Interviewer: A valine on one strand of our target, a DUF4258 domain-containing protein from Hyphomicrobiales, meets the antibody backbone to backbone.

The target sequence is MTPAKGAAFHFTNHALAMMAERSIAREWVERTLLEPEHVEPDPRHAAVLRAFRPLPERDGRVLRVVYRHVDTHFHVITMFLDRGRSK

The starting antibody Fv is VH: QVQLVQSGAEVKKPGASVKLSCKASGFTFLLTYISWVRQAPGQGLEWMGEINIYFGTTNYAQKFQGRVTITADTSTSTAYMELSSLRSEDTAVYYCARRSRYVDFGGGGRLYYYFDSWGQGTLVTVSS VL: DIQMTQSPSSLSASVGDKVTITCHASQGISGSLAWYQQKPGKAPKPLIYAASNLHSGVPSRFSGGGSGADYTLTISSLQPEDFATYYCQQSYSSRWTFGQGTKVEIK

Folding the sequences together gives this model.
Amino acid sequence: MTPAKGAAFHFTNHALAMMAERSIAREWVERTLLEPEHVEPDPRHAAVLRAFRPLPERDGRVLRVVYRHVDTHFHVITMFLDRGRSK
Amino acid sequence: QVQLVQSGAEVKKPGASVKLSCKASGFTFLLTYISWVRQAPGQGLEWMGEINIYFGTTNYAQKFQGRVTITADTSTSTAYMELSSLRSEDTAVYYCARRSRYVDFGGGGRLYYYFDSWGQGTLVTVSS
Amino acid sequence: DIQMTQSPSSLSASVGDKVTITCHASQGISGSLAWYQQKPGKAPKPLIYAASNLHSGVPSRFSGGGSGADYTLTISSLQPEDFATYYCQQSYSSRWTFGQGTKVEIK
Repeated sequence: MTPAKGAAFHFTNHALAMMAERSIAREWVERTLLEPEHVEPDPRHAAVLRAFRPLPERDGRVLRVVYRHVDTHFHVITMFLDRGRSK
Repeated sequence: QVQLVQSGAEVKKPGASVKLSCKASGFTFLLTYISWVRQAPGQGLEWMGEINIYFGTTNYAQKFQGRVTITADTSTSTAYMELSSLRSEDTAVYYCARRSRYVDFGGGGRLYYYFDSWGQGTLVTVSS
Repeated sequence: DIQMTQSPSSLSASVGDKVTITCHASQGISGSLAWYQQKPGKAPKPLIYAASNLHSGVPSRFSGGGSGADYTLTISSLQPEDFATYYCQQSYSSRWTFGQGTKVEIK
């Protein structure tokens, strides 16, 4: 599973650095992209999307993943943890 | 070209099990859900369950809980459905279907799901 | 589980007729409803998703509507290729359910 999973998601160096800095597990990012609560377009870039999902592992804080689709995979640009985001 | 190609017809006796396959092509199998839906002769569609291919997690209809097992093999892009303890009432055409999602950006980014591609169906006949 | 009830169970109509099929959910489903067309011996085909959005390649004579627990599929001018069975399906809950189907037959 691991090699095939690596091919489905591509992380920028910035995204990897943010995951390490903020202690965000790769699985949380993957789950947010596959099972988001909602998705919005990025206001600055038409092809870029923002996916949102509360994380039980972080006391319900909302993970926001900034990404775009590249061919057949998710290209993860960055992510943020927001307190109690409902939208 | 999105395709779901299913295994051939099966004839089984009551009490046996059957395992059907659904080979996917033309899309990223790892990033999808596959459902199984059956249809008894002259009857409507009945959802049996689904698998999230990426996580390998399943969700089954209450009626089939304990008898159905849905699995996938990512190396062959193939989903499977096994139904045990077969009865004559299990005689049906069994379909696999790919789950798709729609994001309604004008409606707050809400997600909607539906089946956008279906296999050709596999007839399973259970008779003594 | 959310029960889906279609009306009518069958109908007879002529080419050119307007046909309306209804789908009632046992609770509100907030537009999480799809419609499928099935011809004998064939797999279902998607028609409408999210209550009102036409799937790619579906003719504009098909339309969907409704909200809450009550939804409709309308064929504005029935064509010979539209004689089929139609199913609604909710995806609001984690356990999906279909309506019992509506057979549209030639009069």

What surrounds that valine?

Designer: It is V39, held by CDR-H3. Nearby, CDR-H1 and CDR-H2 cover F9, a helix carrying E30 and L34, and the loop residue E35. Target residues have no prefix, while H: and L: mark the heavy and light chains, each numbered sequentially. All structures and outcomes are computed rather than measured, reflecting how a model rates each variant's interface.

Interviewer: What happens with H:Y54F and H:G109N?

Designer: Predicted affinity falls sharply. H:Y54 packs against K5, F9, E30 and L34, and phenylalanine lacks the hydroxyl for its hydrogen bond to E30. H:G109 makes the backbone bond with V39, where an added side chain may not fit. The mutant has no reliable pose, and either mutation could be responsible.

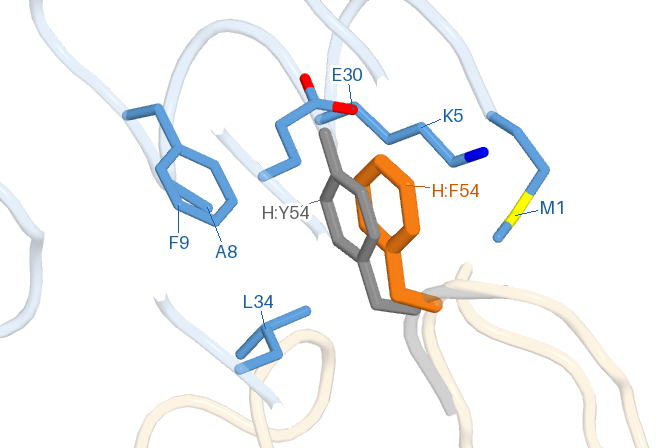
H:Y54F is overlaid on the earlier pose near K5, F9, E30 and L34, with the old side chain gray, the new one orange and target residues blue. Only one of the repeated predictions is pictured each time, with dashes for its possible hydrogen bonds; a bond that most other predictions lack is treated as absent in the text.

Interviewer: And H:T28V with H:G109R?

Designer: That mutant ranks far below the current lead, still the starting design, and its placement is uncertain. H:T28 only grazes T72, so I suspect the bulky arginine, which could disturb the backbone pairing with V39.

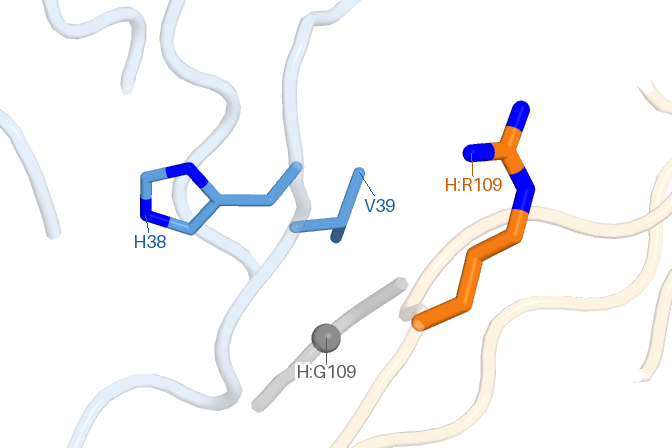
H:G109R is overlaid on the earlier pose beside H38 and V39.

Interviewer: What about H:L31F and H:L111F?

Designer: Computed binding goes down steeply. H:L31 rests against A8, F9 and F74, and H:L111 against P36 and H38. Phenylalanine keeps both hydrophobic but may be too large at one or both, though the new contacts are unresolved.

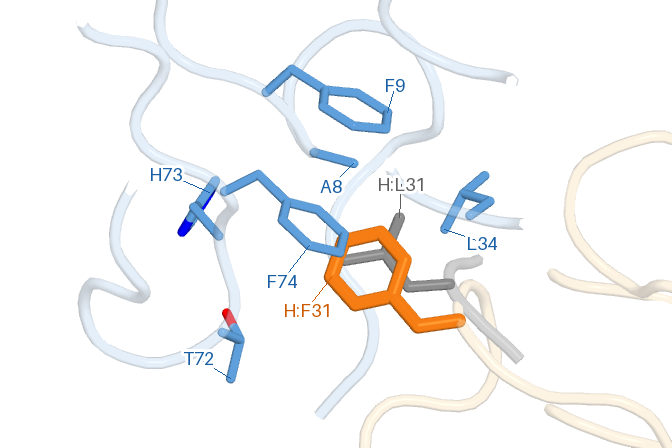
H:L31F is shown with A8, F9, L34 and F74.

Interviewer: How do H:N52T and H:G109M fare?

Designer: The modelled interaction gets much weaker, with no dependable pose. Threonine may miss the hydrogen bond H:N52 makes to E35, while methionine may crowd the close approach to V39.

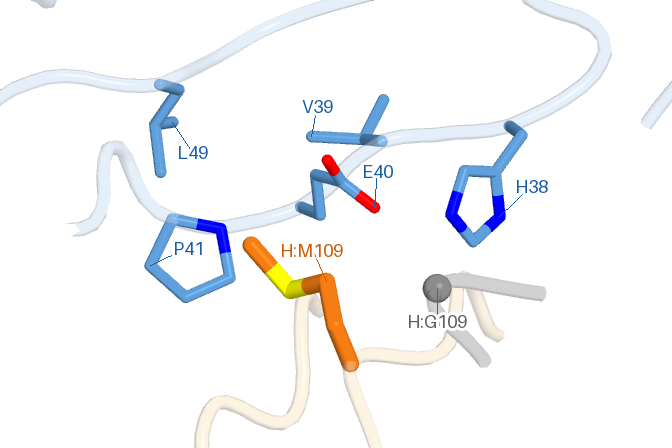
H:G109M appears beside H38, V39, E40 and P41.

Interviewer: Suppose H:Y54W accompanies H:G109N?

Designer: The pair is predicted to impair binding severely. Tryptophan brings a larger ring and no hydroxyl to the spot by F9 and E30, and asparagine again replaces the glycine facing V39. Without a trustworthy structure, I cannot separate their effects.

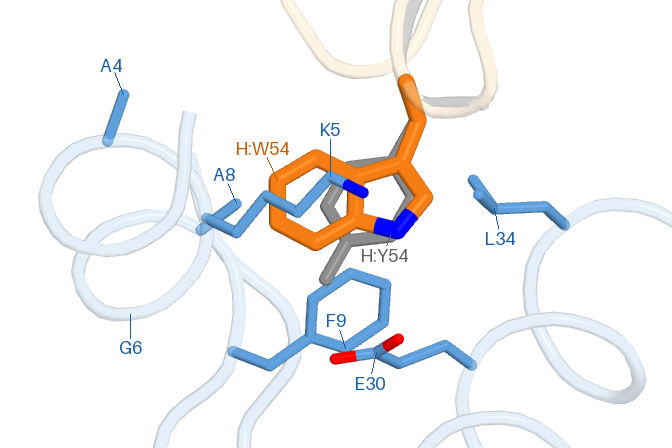
H:Y54W is superimposed on the earlier pose near K5, F9, E30 and L34.

Interviewer: What do H:R101M and H:L111Y do?

Designer: The mutant ranks far lower. H:R101 hydrogen-bonds to the backbone of L33 and L34 and leans on P36. Methionine cannot donate those bonds, and tyrosine may overfill the space by P36 and H38, but where they settle is unclear.

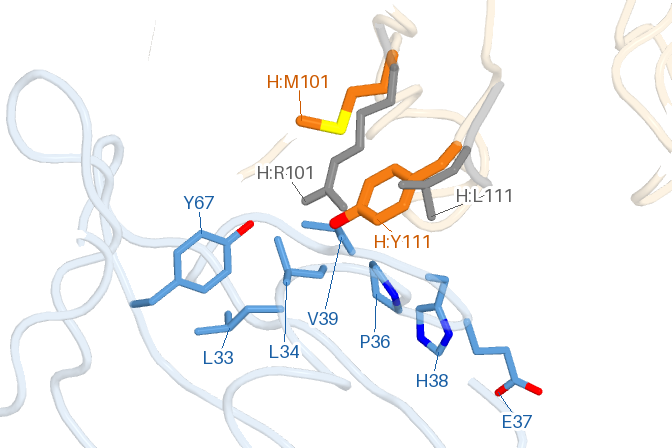
H:L111Y and H:R101M are overlaid on the earlier pose near L33, L34, P36 and H38.

Interviewer: And H:Y54P with H:G109I?

Designer: Predicted affinity falls a long way, and no convincing complex emerges. Proline removes the aromatic ring and could distort the backbone that bonds to K5. Branched isoleucine may resist the shape glycine adopts opposite V39.

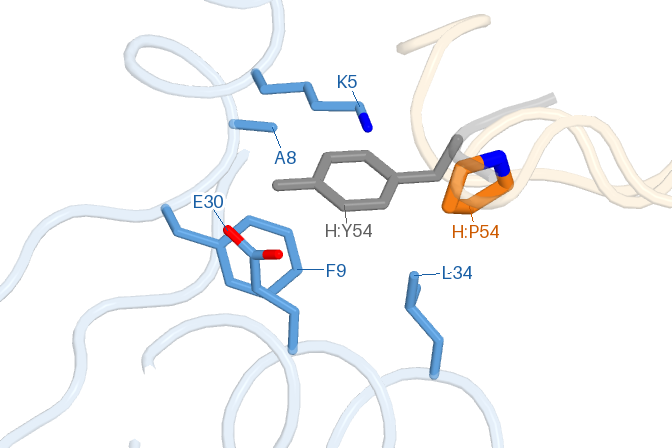
H:Y54P is laid onto the earlier pose beside K5, F9, E30 and L34.

Interviewer: How about H:R101I and H:G106I?

Designer: Computed binding goes far down, leaving the arrangement uncertain. Isoleucine cannot reproduce arginine's hydrogen bonds to L33 and L34. H:G106 has no lasting target contact, although replacing it could stiffen the loop.

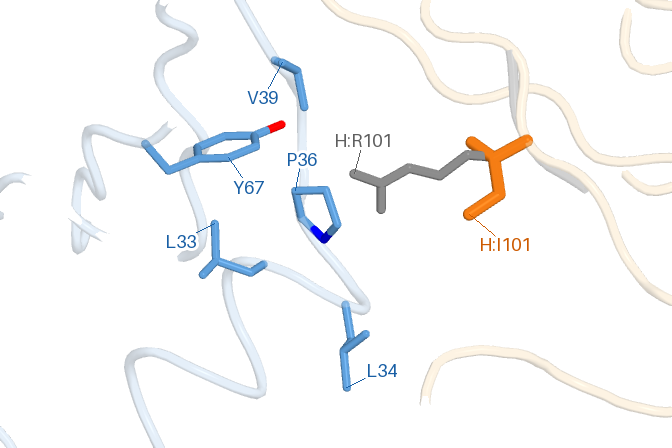
H:R101I is overlaid on the earlier pose near L33, L34 and P36.

Interviewer: What comes of H:V103T and H:F115L?

Designer: This mutant ranks higher and becomes the current lead. H:T103 sits against V39 as valine does, keeping a similar branched shape while adding a hydroxyl. Neither side chain at H:115 steadily touches the target, so the contacts do not explain the gain.

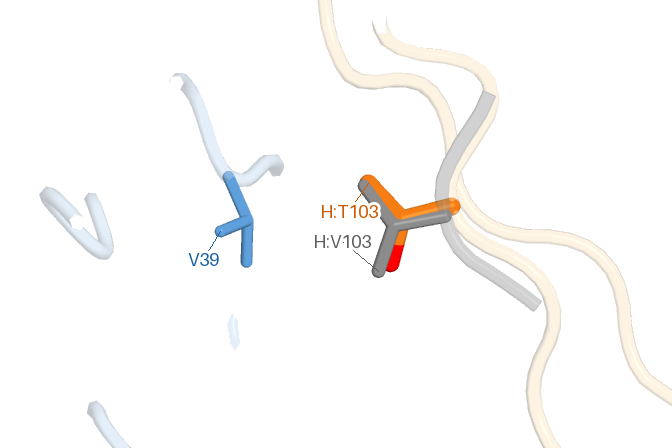
H:V103T is shown next to V39.

Interviewer: From there, what does H:T103R do alone?

Designer: It makes the modelled interaction much weaker, and the antibody cannot be placed reliably. Since valine and threonine both fit against V39, I infer that this spot suits a compact side chain better than a long, charged one.

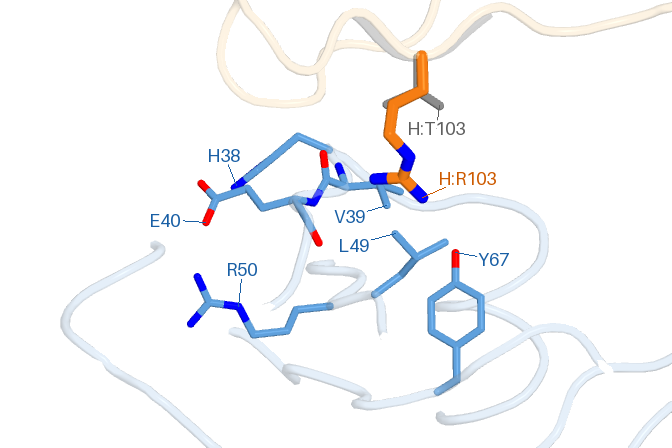
H:T103R is superimposed on the earlier pose near V39, L49 and Y67.

Interviewer: And H:R101T with H:G109N?

Designer: That ranks far below the current lead, in which H:R101 retains only its packing against P36. Threonine may fall short of that proline, and asparagine may upset the bond to V39, but the mutant's pose is too doubtful to tell.

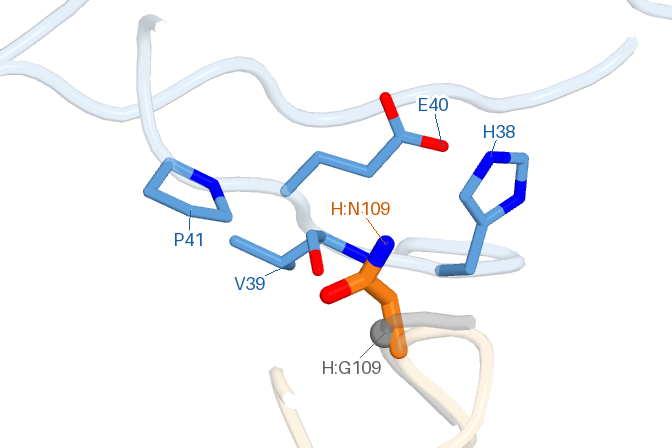
H:G109N is overlaid on the earlier pose beside H38, V39 and E40.

Interviewer: What about H:N52L by itself?

Designer: Predicted affinity rises, and the mutation is carried forward. Asparagine's hydrogen bond to E35 gives way to leucine packing on the same residue. H:L31 also gains contact with L34, and H:F55 regains E27. Glutamate has a nonpolar stem, and closer packing may outweigh a hydrogen bond that competes with water.

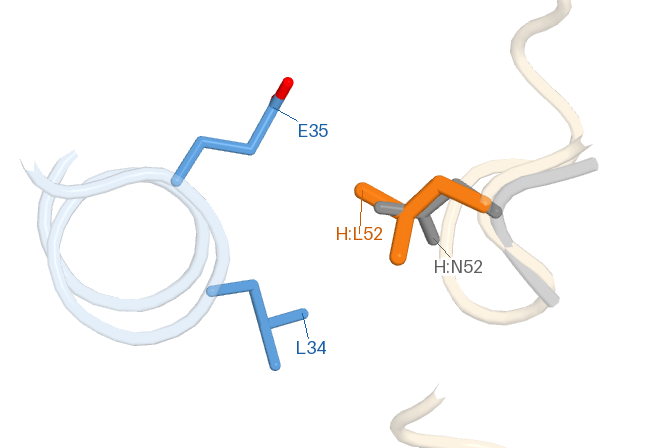
H:N52L is shown with L34 and E35.

Interviewer: How do H:F55A and H:G108T compare?

Designer: They are predicted to impair binding greatly, with no settled pose. H:F55 lies along the helix over E27, E30, R31 and L34, a surface alanine cannot cover. H:G108 merely brushes H38 and E40, though threonine there could reshape the loop.

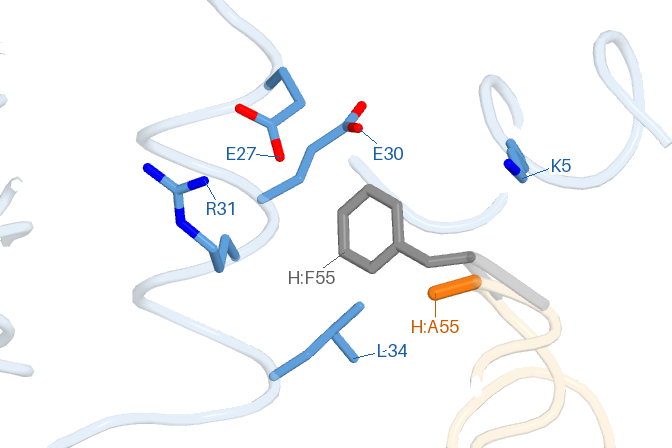
H:F55A appears alongside E27, E30, R31 and L34.

Interviewer: What happens with H:Y33F and H:R110H?

Designer: Computed binding goes up, so both join the current lead. H:Y33 hydrogen-bonds to E35, whereas phenylalanine packs against it, echoing H:N52L. H:110 has no steady target contact before or after, and H:R101 loses touch with P36. Nonpolar packing around E35 is a plausible reason, but neither mutation is isolated.

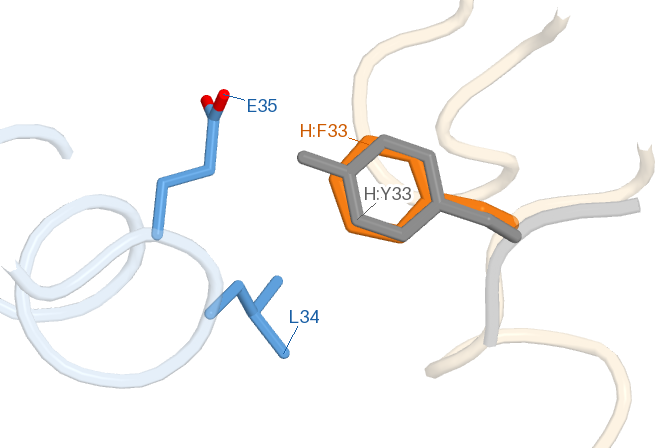
H:Y33F is shown beside L34 and E35.

Interviewer: And H:Y54D with H:T57S?

Designer: The modelled interaction gets far weaker, and its geometry is unreliable. In the current lead, H:Y54 also bonds to the backbone of G6. Aspartate removes the ring and could repel E30. H:T57 only skims R31, making it the less likely cause.

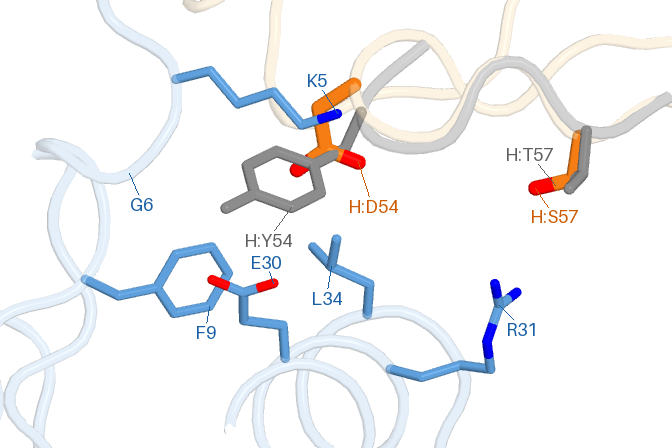
H:Y54D and H:T57S are overlaid on the earlier pose near G6, F9, E30 and R31.

Interviewer: What about H:T32S and H:G106I?

Designer: Predicted affinity is essentially unchanged, so the current lead stays. Neither position holds a steady target contact before or after. Tolerance of H:G106I here points toward H:R101I as the problem in their earlier pairing, although the surrounding sequence differs.

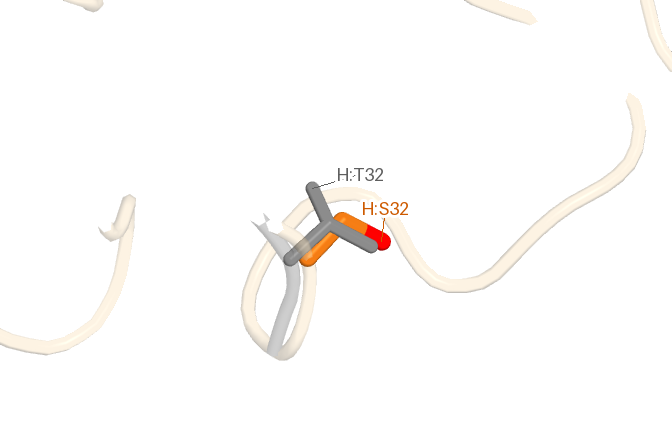
H:T32S is shown with no target residue close enough to draw.

Interviewer: Which design ranks highest overall?

Designer: The one carrying H:Y33F, H:N52L, H:V103T, H:R110H and H:F115L. It ranks far above the start, with a confidently predicted interface.

Its sequence is VH: QVQLVQSGAEVKKPGASVKLSCKASGFTFLLTFISWVRQAPGQGLEWMGEILIYFGTTNYAQKFQGRVTITADTSTSTAYMELSSLRSEDTAVYYCARRSRYTDFGGGGHLYYYLDSWGQGTLVTVSS VL: DIQMTQSPSSLSASVGDKVTITCHASQGISGSLAWYQQKPGKAPKPLIYAASNLHSGVPSRFSGGGSGADYTLTISSLQPEDFATYYCQQSYSSRWTFGQGTKVEIK

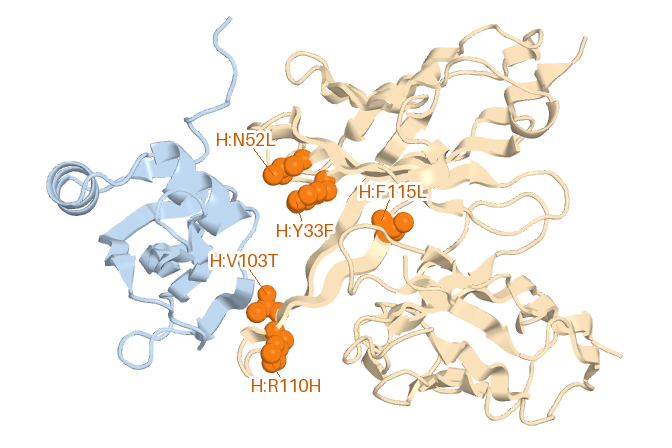
The whole final complex has the target in pale blue, the binder in pale orange and side chains that differ from the start as orange spheres.

Interviewer: So what does this target want from a binder?

Designer: The predictions favor heavy-chain packing across both helix and strand. On the helix side, that means tyrosine at H:54, combining a ring with hydrogen bonds to E30 and G6, phenylalanine at H:55, and leucine at H:31 against F9, L34 and F74. Around E35 they favor leucine at H:52 and accommodate phenylalanine at H:33, so a charged target residue need not have a polar partner.

Along the strand, they favor glycine at H:109 for the backbone bond to V39, a compact residue at H:103, and leucine at H:111 against P36, H38 and V39. H:F105, never varied, covers V39, E40, P41 and L49.

The clearest thing to avoid is arginine at H:103. Every mutant replacing H:L31, H:Y54, H:F55, H:R101, H:G109 or H:L111 also ranks far lower, though always with a second mutation present, and H:R101 has no steady contact in the final interface. With those caveats, the predictions favor keeping them all.